The site on the phage gp6-like head-tail connector protein from Bacillaceae poses a mixed chemical problem. Its helical surface sets aromatic and aliphatic side chains beside glutamates, and a neighboring loop presents tyrosines and open backbone. A binder, here a nanobody, has to cover the greasy parts without stranding the polar ones. All structures and outcomes are computed, with no experiment behind them.

Target: MDTQEVKDILGITNSKHDFYIQTSIPLFIEFIQEYSNNTFTDENGNVVLKGGAKIALAKMIEYNMNKSGQSSRSFGEVSYSYDTDFPQSILKLLQPYLRIKV

Starting nanobody: EVQLVESGGGLVQPGRSLTLSCAASGFSVSTALMTWYRQAPGKQRELVAFIYETYSSIADSVKGRFTISRDNAKNSIYLQMNSLRPEDTALYYCAAFIIPRERGTNNRGYWGQGTQVTVSS

Modelled complex:
Amino acid sequence: MDTQEVKDILGITNSKHDFYIQTSIPLFIEFIQEYSNNTFTDENGNVVLKGGAKIALAKMIEYNMNKSGQSSRSFGEVSYSYDTDFPQSILKLLQPYLRIKV
Amino acid sequence: EVQLVESGGGLVQPGRSLTLSCAASGFSVSTALMTWYRQAPGKQRELVAFIYETYSSIADSVKGRFTISRDNAKNSIYLQMNSLRPEDTALYYCAAFIIPRERGTNNRGYWGQGTQVTVSS
Repeated sequence: MDTQEVKDILGITNSKHDFYIQTSIPLFIEFIQEYSNNTFTDENGNVVLKGGAKIALAKMIEYNMNKSGQSSRSFGEVSYSYDTDFPQSILKLLQPYLRIKV
Repeated sequence: EVQLVESGGGLVQPGRSLTLSCAASGFSVSTALMTWYRQAPGKQRELVAFIYETYSSIADSVKGRFTISRDNAKNSIYLQMNSLRPEDTALYYCAAFIIPRERGTNNRGYWGQGTQVTVSS
């Protein structure tokens, strides 16, 4: 999953947040792996998100971008965050991928 | 306790180089999202570089001039700044985001106090 794929899912056509999206991808993939107890790895060891997990990643990034725009204390200042207080509407997308922890 | 201490800022002429350092304590830089931000007067804070595990990148505005590196033995990250321009003048911050393992509250990270870089004739 890369920056352009996230943008395509979210309907973003500009590049304003590209670098933030790029930083967020590996971080929230790791959150998804830990939350679900699922590595999402194929037979070659590559991380491959599927279906609802792809959408969850995109929505996690969108959630934080919306909060970042609202938290600024000065005109035009953007304070990026990596919050994990995700609503259930996002987390339910991971339900099919949850694994029993060993 | 978590601490981040930036150093290496100063006044330099255009075209010169500087290396910024960020020494971390209380956590391992090898497992955190380590970042450099900058903020010029009257401007938005700008993310300029990151390093996380095997991933690293530089913002387009400084690509080809700045590089980021990490030294796990010294628990530090660096920003090498070459071909400095007046528009690179800013307060530069190191920030660390420890990986959130659980659904929680917010993750605004740990921030240093910043180191001033001034590029002027």

Numbering runs sequentially along each chain and follows no antibody scheme. In the starting design, the first baseline, CDR2 lies against target Phe19, Gln22, Thr23, Pro26 and Glu30, while CDR3 reaches from target Leu27 to the loop around Tyr82 and Thr84. Each candidate is built from the current baseline and compared with it.

Variant I58L with E102T on the binder; predicted affinity roughly matches the baseline. Binder position 58 only grazes target Phe19 with either side chain. Binder Thr102 keeps the hydrogen bond to target Thr84, which runs through the backbone and needs no glutamate. Neither mutation is kept.

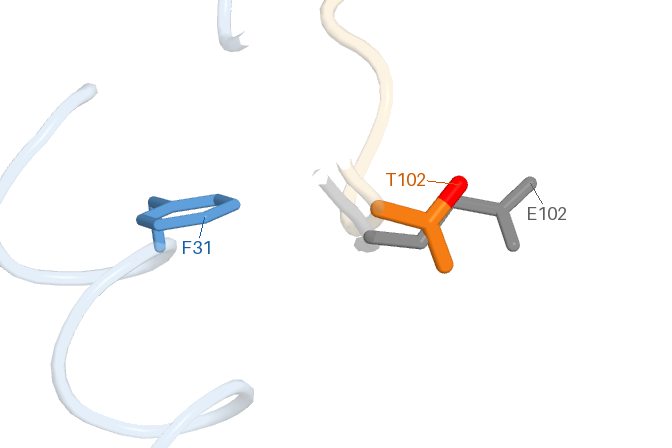
E102T near target Phe31, with the old side chain in gray, the new in orange and the target in blue. Dashes in these pictures mark polar contacts in a single prediction; the text follows the consensus of the predictions, so the two can differ.

Note on F50H, F97Y, I99N and N107F: predicted binding goes down. In the baseline, binder Phe50 covers target Phe19, binder Phe97 meets target Tyr82, and binder Ile99 rests on target Leu27. Making all three more polar plausibly weakens that packing, but the candidate has no reliable pose to confirm it.

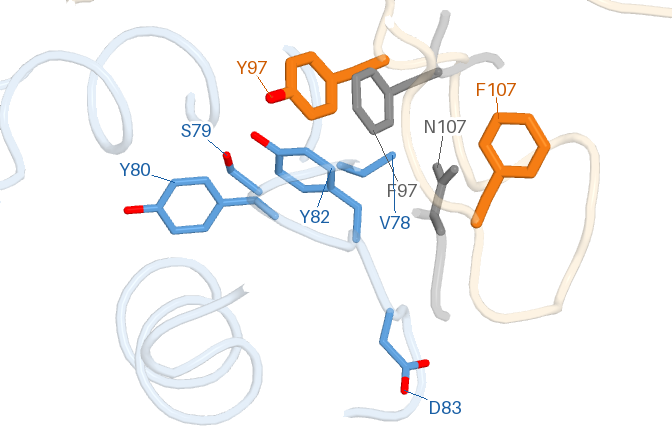
N107F and F97Y with target Val78, Ser79, Tyr80, Tyr82 and Asp83.

Computationally, the binder carrying E53K and E102F binds favorably compared with the baseline. In CDR2, Glu53 holds a negative charge close to target Glu30, and Lys53 replaces that repulsion with a salt bridge. Binder Phe102 gives up the backbone hydrogen bond to target Thr84 and only brushes that residue and Phe31. The charge reversal is the likelier cause, though it is not tested alone. Both mutations enter the baseline.

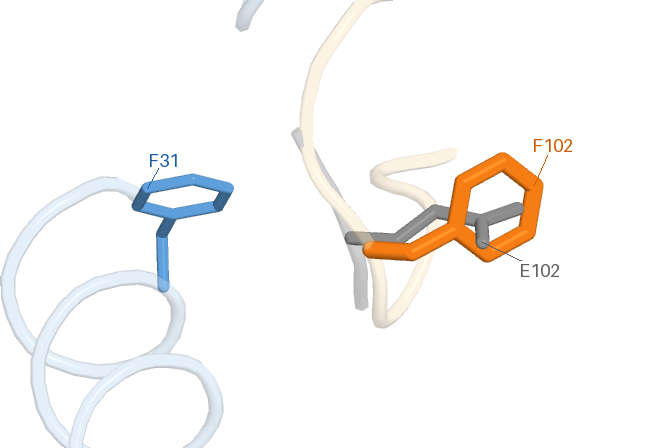
E102F beside target Phe31.

With F50S, the binder is predicted to hold the target less firmly. The Phe50 ring in CDR2 spans target Phe19, Gln22 and Thr23. Serine offers a hydrogen bond to Thr23, and binder Leu33 gains contact with the same threonine, but these apparently cannot replace a broad aromatic face. Phe50 stays.

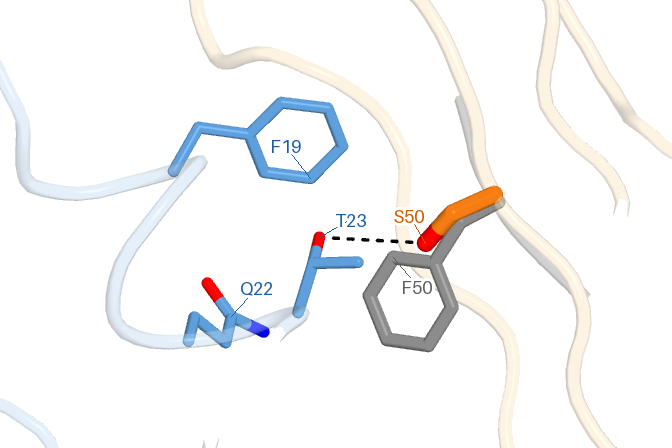
F50S with target Phe19, Gln22 and Thr23.

F50H, I58G, R103K and R108I — predicted call: far worse. The candidate cannot be placed with confidence, so only the old contacts offer clues. Binder Phe50 is again replaced, as is Arg103, which lies against target Phe31 and Leu91. Binder positions 58 and 108 have little contact to lose, although glycine at 58 could loosen the CDR2 backbone.

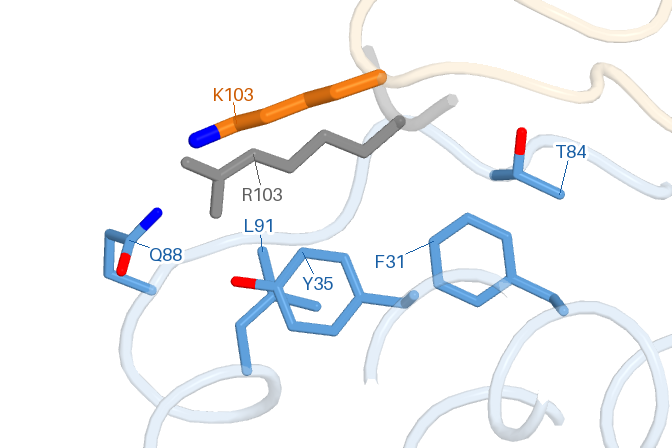
R103K with target Phe31, Tyr35, Thr84, Gln88 and Leu91.

Variant S57W with N107R on the binder; predicted affinity falls sharply relative to the baseline. Binder Ser57 sits on target Phe19 and hydrogen bonds to Gln22, while binder Asn107 pairs with the target loop at Tyr82 and Asp83. Both replacements are much larger, so crowding is a reasonable guess, though no trustworthy pose emerges.

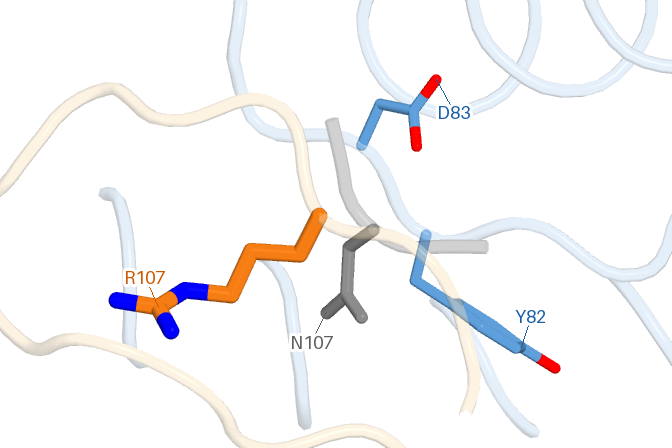
N107R laid onto the baseline pose, with target Tyr82 and Asp83.

Note on F50Y, I58R, I99S and G104S: modelled binding drops. Tyrosine adds a hydroxyl to the binder ring facing target Phe19, and Ser99 removes hydrocarbon that covers target Leu27. Binder Gly104, whose backbone bonds to target Thr84, acquires a side chain. The placement is uncertain, and the loss cannot be assigned to any one mutation.

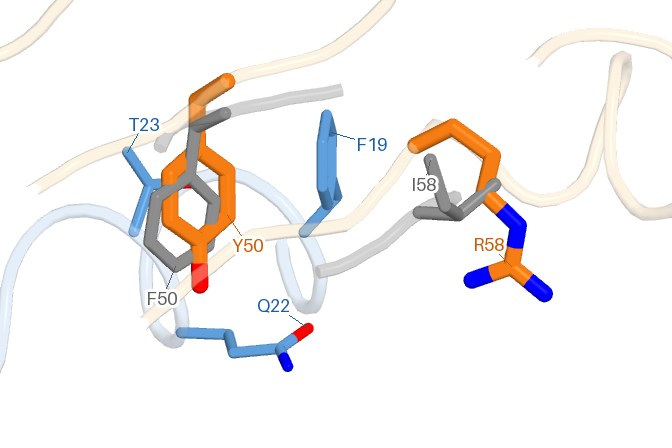
F50Y and I58R with target Phe19, Gln22 and Thr23.

Computationally, the binder carrying K53R, Y55N, T105H and N107I binds very unfavorably compared with the baseline. Arginine preserves the positive charge at binder position 53, but Asn55 removes the ring that rests on target Pro26. Both CDR3 mutations fall where the binder backbone pairs with target Thr84 and Tyr82. Disturbing the two regions together may be the cost, but without a dependable pose this says little about each mutation.

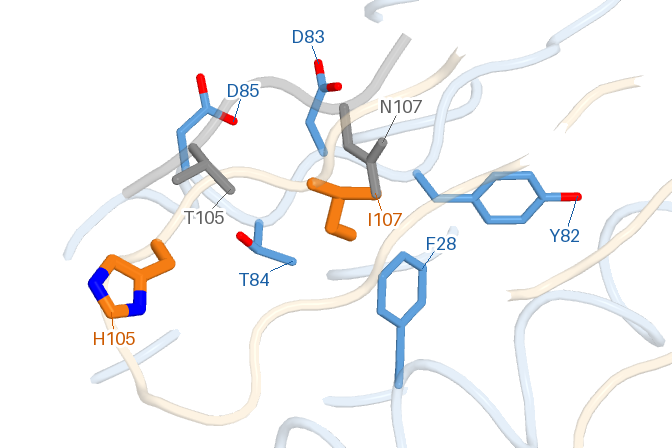
N107I and T105H laid onto the baseline pose, with target Phe28, Tyr82, Asp83, Thr84 and Asp85.

With K53I, R101G, N107E and R108E, the binder is expected to hold the target far less firmly. In the baseline, binder Lys53 and Arg101 form salt bridges with target Glu30 and Glu34, respectively. This candidate removes both cations and adds carboxylates to a stretch near target Asp83. Charge mismatch is a natural inference, although the geometry is unresolved.

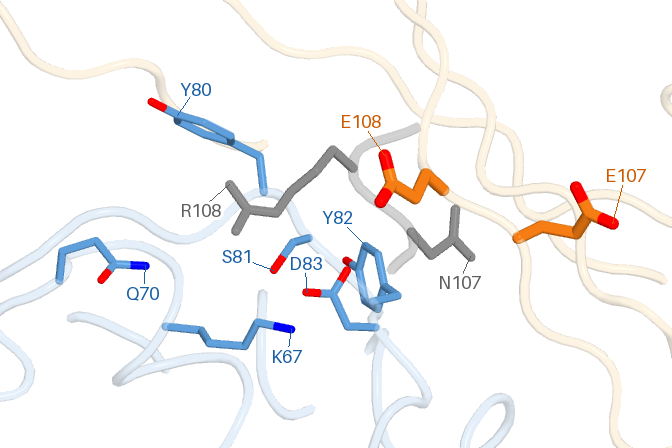
N107E and R108E laid onto the baseline pose, with target Lys67, Gln70 and Tyr80 through Asp83.

F50S, Y52V, Y55I and G104Q — predicted call: worse. CDR2 loses its aromatic cover, including Tyr52, which lies on target Pro26 and Leu27 and hydrogen bonds to Glu30. No convincing pose results. F50S is unfavorable alone, so the share of the other mutations remains open.

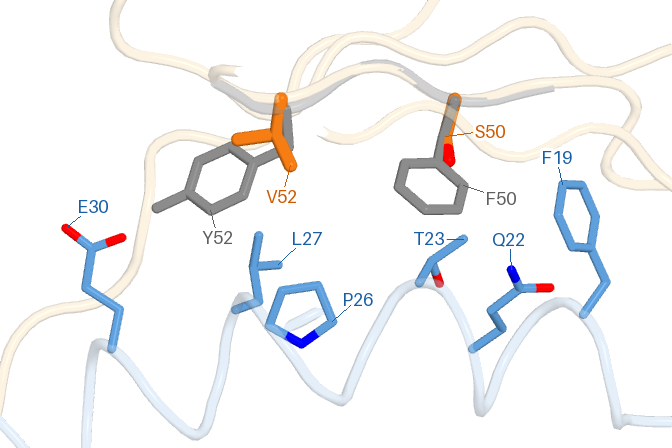
Y52V and F50S laid onto the baseline pose, with target Phe19, Gln22, Thr23, Pro26, Leu27 and Glu30.

Variant F97Y with R108Y on the binder; computed affinity decreases relative to the baseline. Binder Phe97 contacts target Tyr80 and Tyr82, whereas Tyr97 keeps only Tyr82. Binder Tyr108 settles on target Ser79 and Ser81, where arginine makes only glancing contact with the loop. Elsewhere, binder Arg103 leaves target Phe31 and Leu91, and binder Asn107 loses its packing against Tyr82. Those losses seem to outweigh the gain, and the baseline stands.

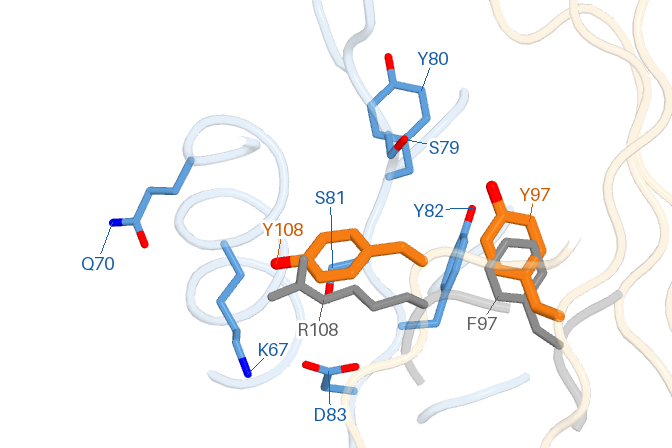
R108Y and F97Y with target Lys67, Gln70 and Ser79 through Asp83.

Note on I58E, T105L, N106S and N107I: predicted binding goes up by a large margin. The pose shifts, and CDR3 trades backbone hydrogen bonds for side-chain packing. Binder Leu105 lies on target Phe31, Glu34 and Tyr35, in place of the threonine's bond to Thr84. Binder Ile107 fits among target Leu27, Phe28, Phe31, Tyr82 and Thr84, and binder Ile99 now reaches Phe31 too. Binder Glu58 and Ser106 remain peripheral.

Burying this hydrophobic patch probably drives the gain, though no mutation is isolated. N107I also appears in an earlier, much poorer candidate, so its company evidently matters. All four mutations carry forward.

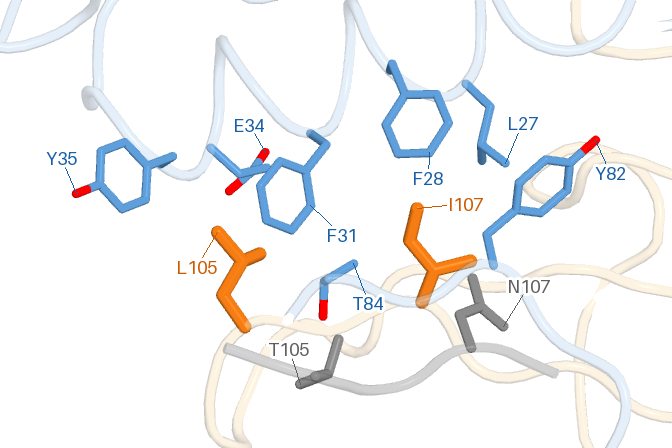
N107I and T105L, with the old binder laid onto the new pose, among target Leu27, Phe28, Phe31, Glu34, Tyr35, Tyr82 and Thr84.

Computationally, the binder carrying E58M, A59S, F97Y and G109K binds much less favorably than the baseline. Hydroxyls are added to binder Ala59, which touches target Phe19, and to binder Phe97, which meets target Ser81 and Tyr82. A long cation also replaces binder Gly109 near target Tyr80. Polarity or bulk at these spots may be costly, but the model gives no secure placement.

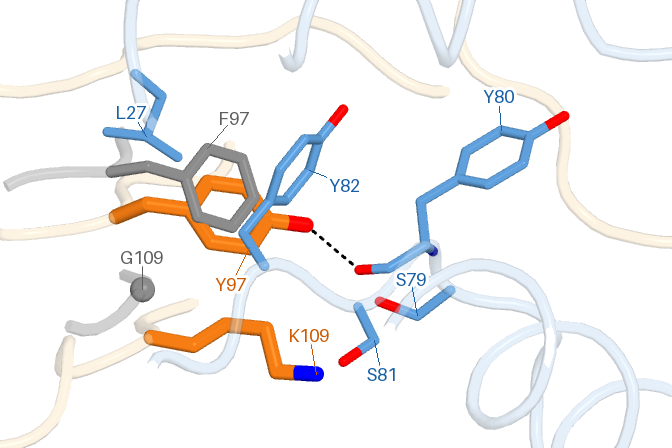
F97Y and G109K with target Leu27 and Ser79 through Tyr82.

With F50Q, A59F, I99Y and I107L, the modelled binder holds the target far less firmly. Around target Phe19, the binder loses a ring at 50 and gains one in place of the small methyl at 59. Around target Leu27 and Phe31, both binder isoleucines change shape. The pose is in doubt, but the result suggests that hydrophobic bulk also has to fit.

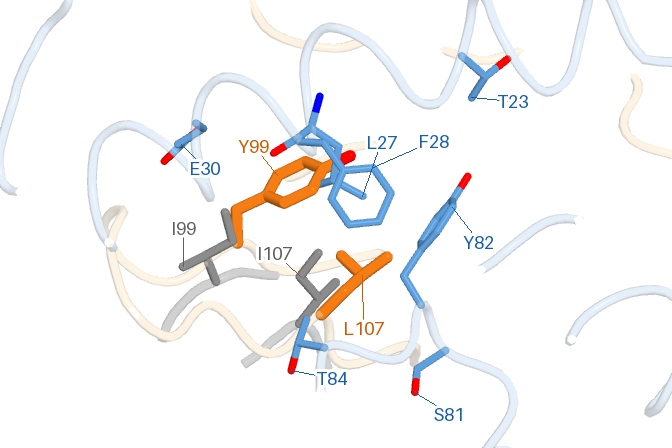
I107L and I99Y laid onto the baseline pose, with target residues including Leu27, Phe28, Glu30 and Tyr82.

S57N and F102E — predicted call: better. Since the pose shift, binder Ser57 only skims target Phe19 and Gln22. The longer asparagine packs against both and hydrogen bonds to Gln22. Binder position 102 returns to its starting glutamate and has no lasting target contact before or after, so the contacts point toward Asn57 without proving it. Both mutations join the baseline.

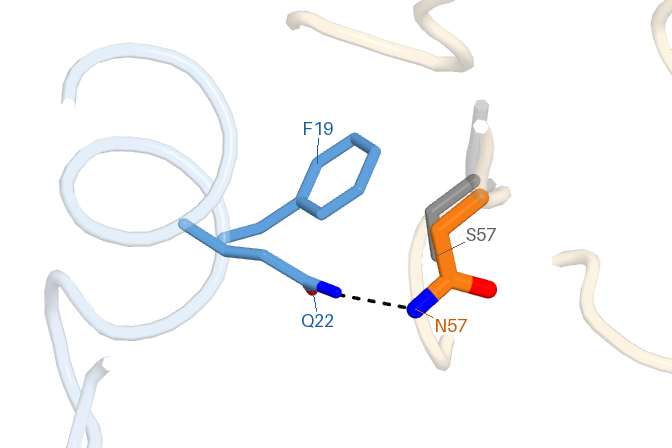
S57N with target Phe19 and Gln22.

Variant L33G, F50P, I99P and I107L on the binder; predicted affinity decreases greatly relative to the baseline. Leu33 in CDR1 bridges target Thr23, Leu27 and Tyr82, and glycine leaves nothing to fill that space. The prolines replace two central packing residues and may also distort the binder backbone. No credible complex is available to separate these effects.

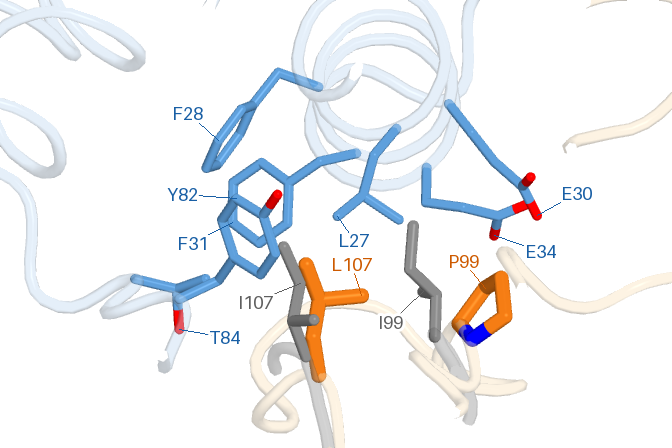
I107L and I99P laid onto the baseline pose, with target residues including Leu27, Phe28, Phe31 and Tyr82.

Note on L105G and S106D: computed binding goes down steeply. Binder Gly105 gives up the leucine's packing on target Phe31, Glu34 and Tyr35. Its backbone and binder Asp106 both hydrogen bond to target Thr84, and binder Arg103 moves onto Tyr35, while framework Arg45 loses target Tyr80. The new contacts appear to be poor compensation for the leucine, although the aspartate may carry its own cost. Neither mutation is kept.

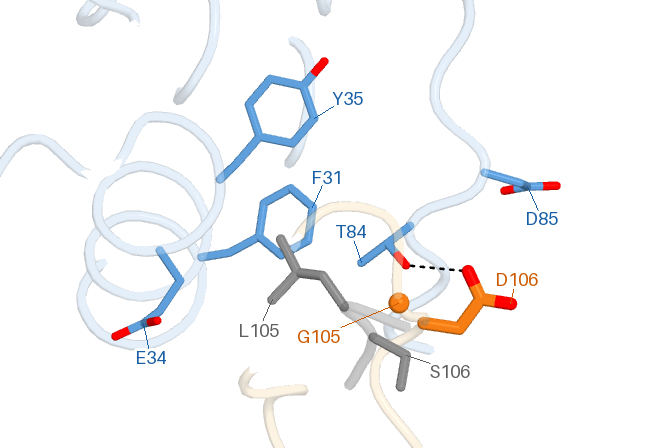
L105G and S106D with target Phe31, Glu34, Tyr35, Thr84 and Asp85.

Computationally, the binder carrying P100S binds more favorably than the baseline. Neither proline nor serine at this CDR3 position makes persistent contact with the target. Next door, however, binder Arg101 gains a hydrogen bond to the backbone of target Glu34. Removing the proline ring may free the loop to place that arginine better. Ser100 enters the baseline.

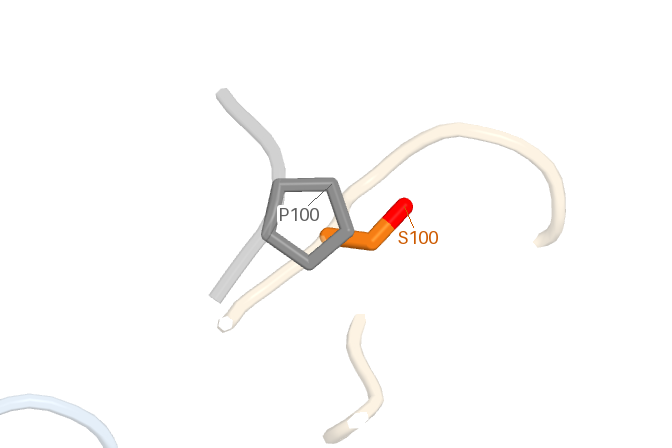
P100S, with no target residue near enough to draw.

With I99Y and R101E, the binder is predicted to hold the target less firmly. Binder Glu101 loses both the salt bridge and the hydrogen bond that arginine makes with target Glu34. Binder Tyr99 still covers target Leu27, Glu30 and Phe31 and adds a hydrogen bond to the Leu27 backbone, but binder Ile107 comes away from target Phe28 and Phe31. Charge reversal and crowding by the larger ring could both contribute. The baseline is unchanged.

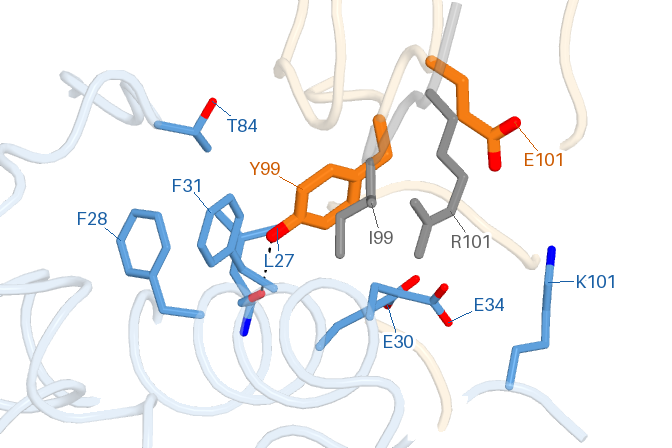
I99Y and R101E with target residues including Leu27, Phe28, Glu30, Phe31 and Glu34.

The best design of the series is the P100S candidate, which differs from the start by E53K, S57N, I58E, P100S, T105L, N106S and N107I. It ranks far above the start in predicted binding, and its interface is modelled with confidence.

Final nanobody: EVQLVESGGGLVQPGRSLTLSCAASGFSVSTALMTWYRQAPGKQRELVAFIYKTYSNEADSVKGRFTISRDNAKNSIYLQMNSLRPEDTALYYCAAFIISRERGLSIRGYWGQGTQVTVSS

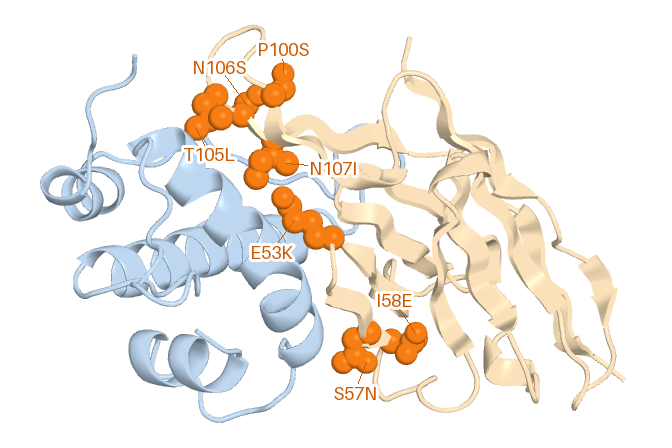
The whole final complex, with the target in pale blue, the binder in pale orange and the side chains that differ from the start as orange spheres.

For this target, the predictions favor well-fitted hydrophobic cover with positive charges beside it. In CDR3, that means branched aliphatic side chains, Ile99, Leu105 and Ile107, over target Leu27, Phe28, Phe31 and Tyr35, with binder Leu33 and Phe97 against target Tyr82. In CDR2, it means Phe50 on target Phe19, a choice supported by a single mutation, and tyrosines at 52 and 55 on target Pro26. A small Ala59 and a modest polar Asn57 complete the binder's cover of target Phe19 and Gln22. Binder Lys53 and Arg101 answer target Glu30 and Glu34, and serine is preferred to proline at binder position 100.

The predictions disfavor acidic side chains facing those glutamates, and trading the packing at binder position 50 or 105 for a small residue and a hydrogen bond. Every candidate with tyrosine at binder position 97 or a replacement for Ile99 also ranks lower, although those mutations always come with others and are less certain warnings.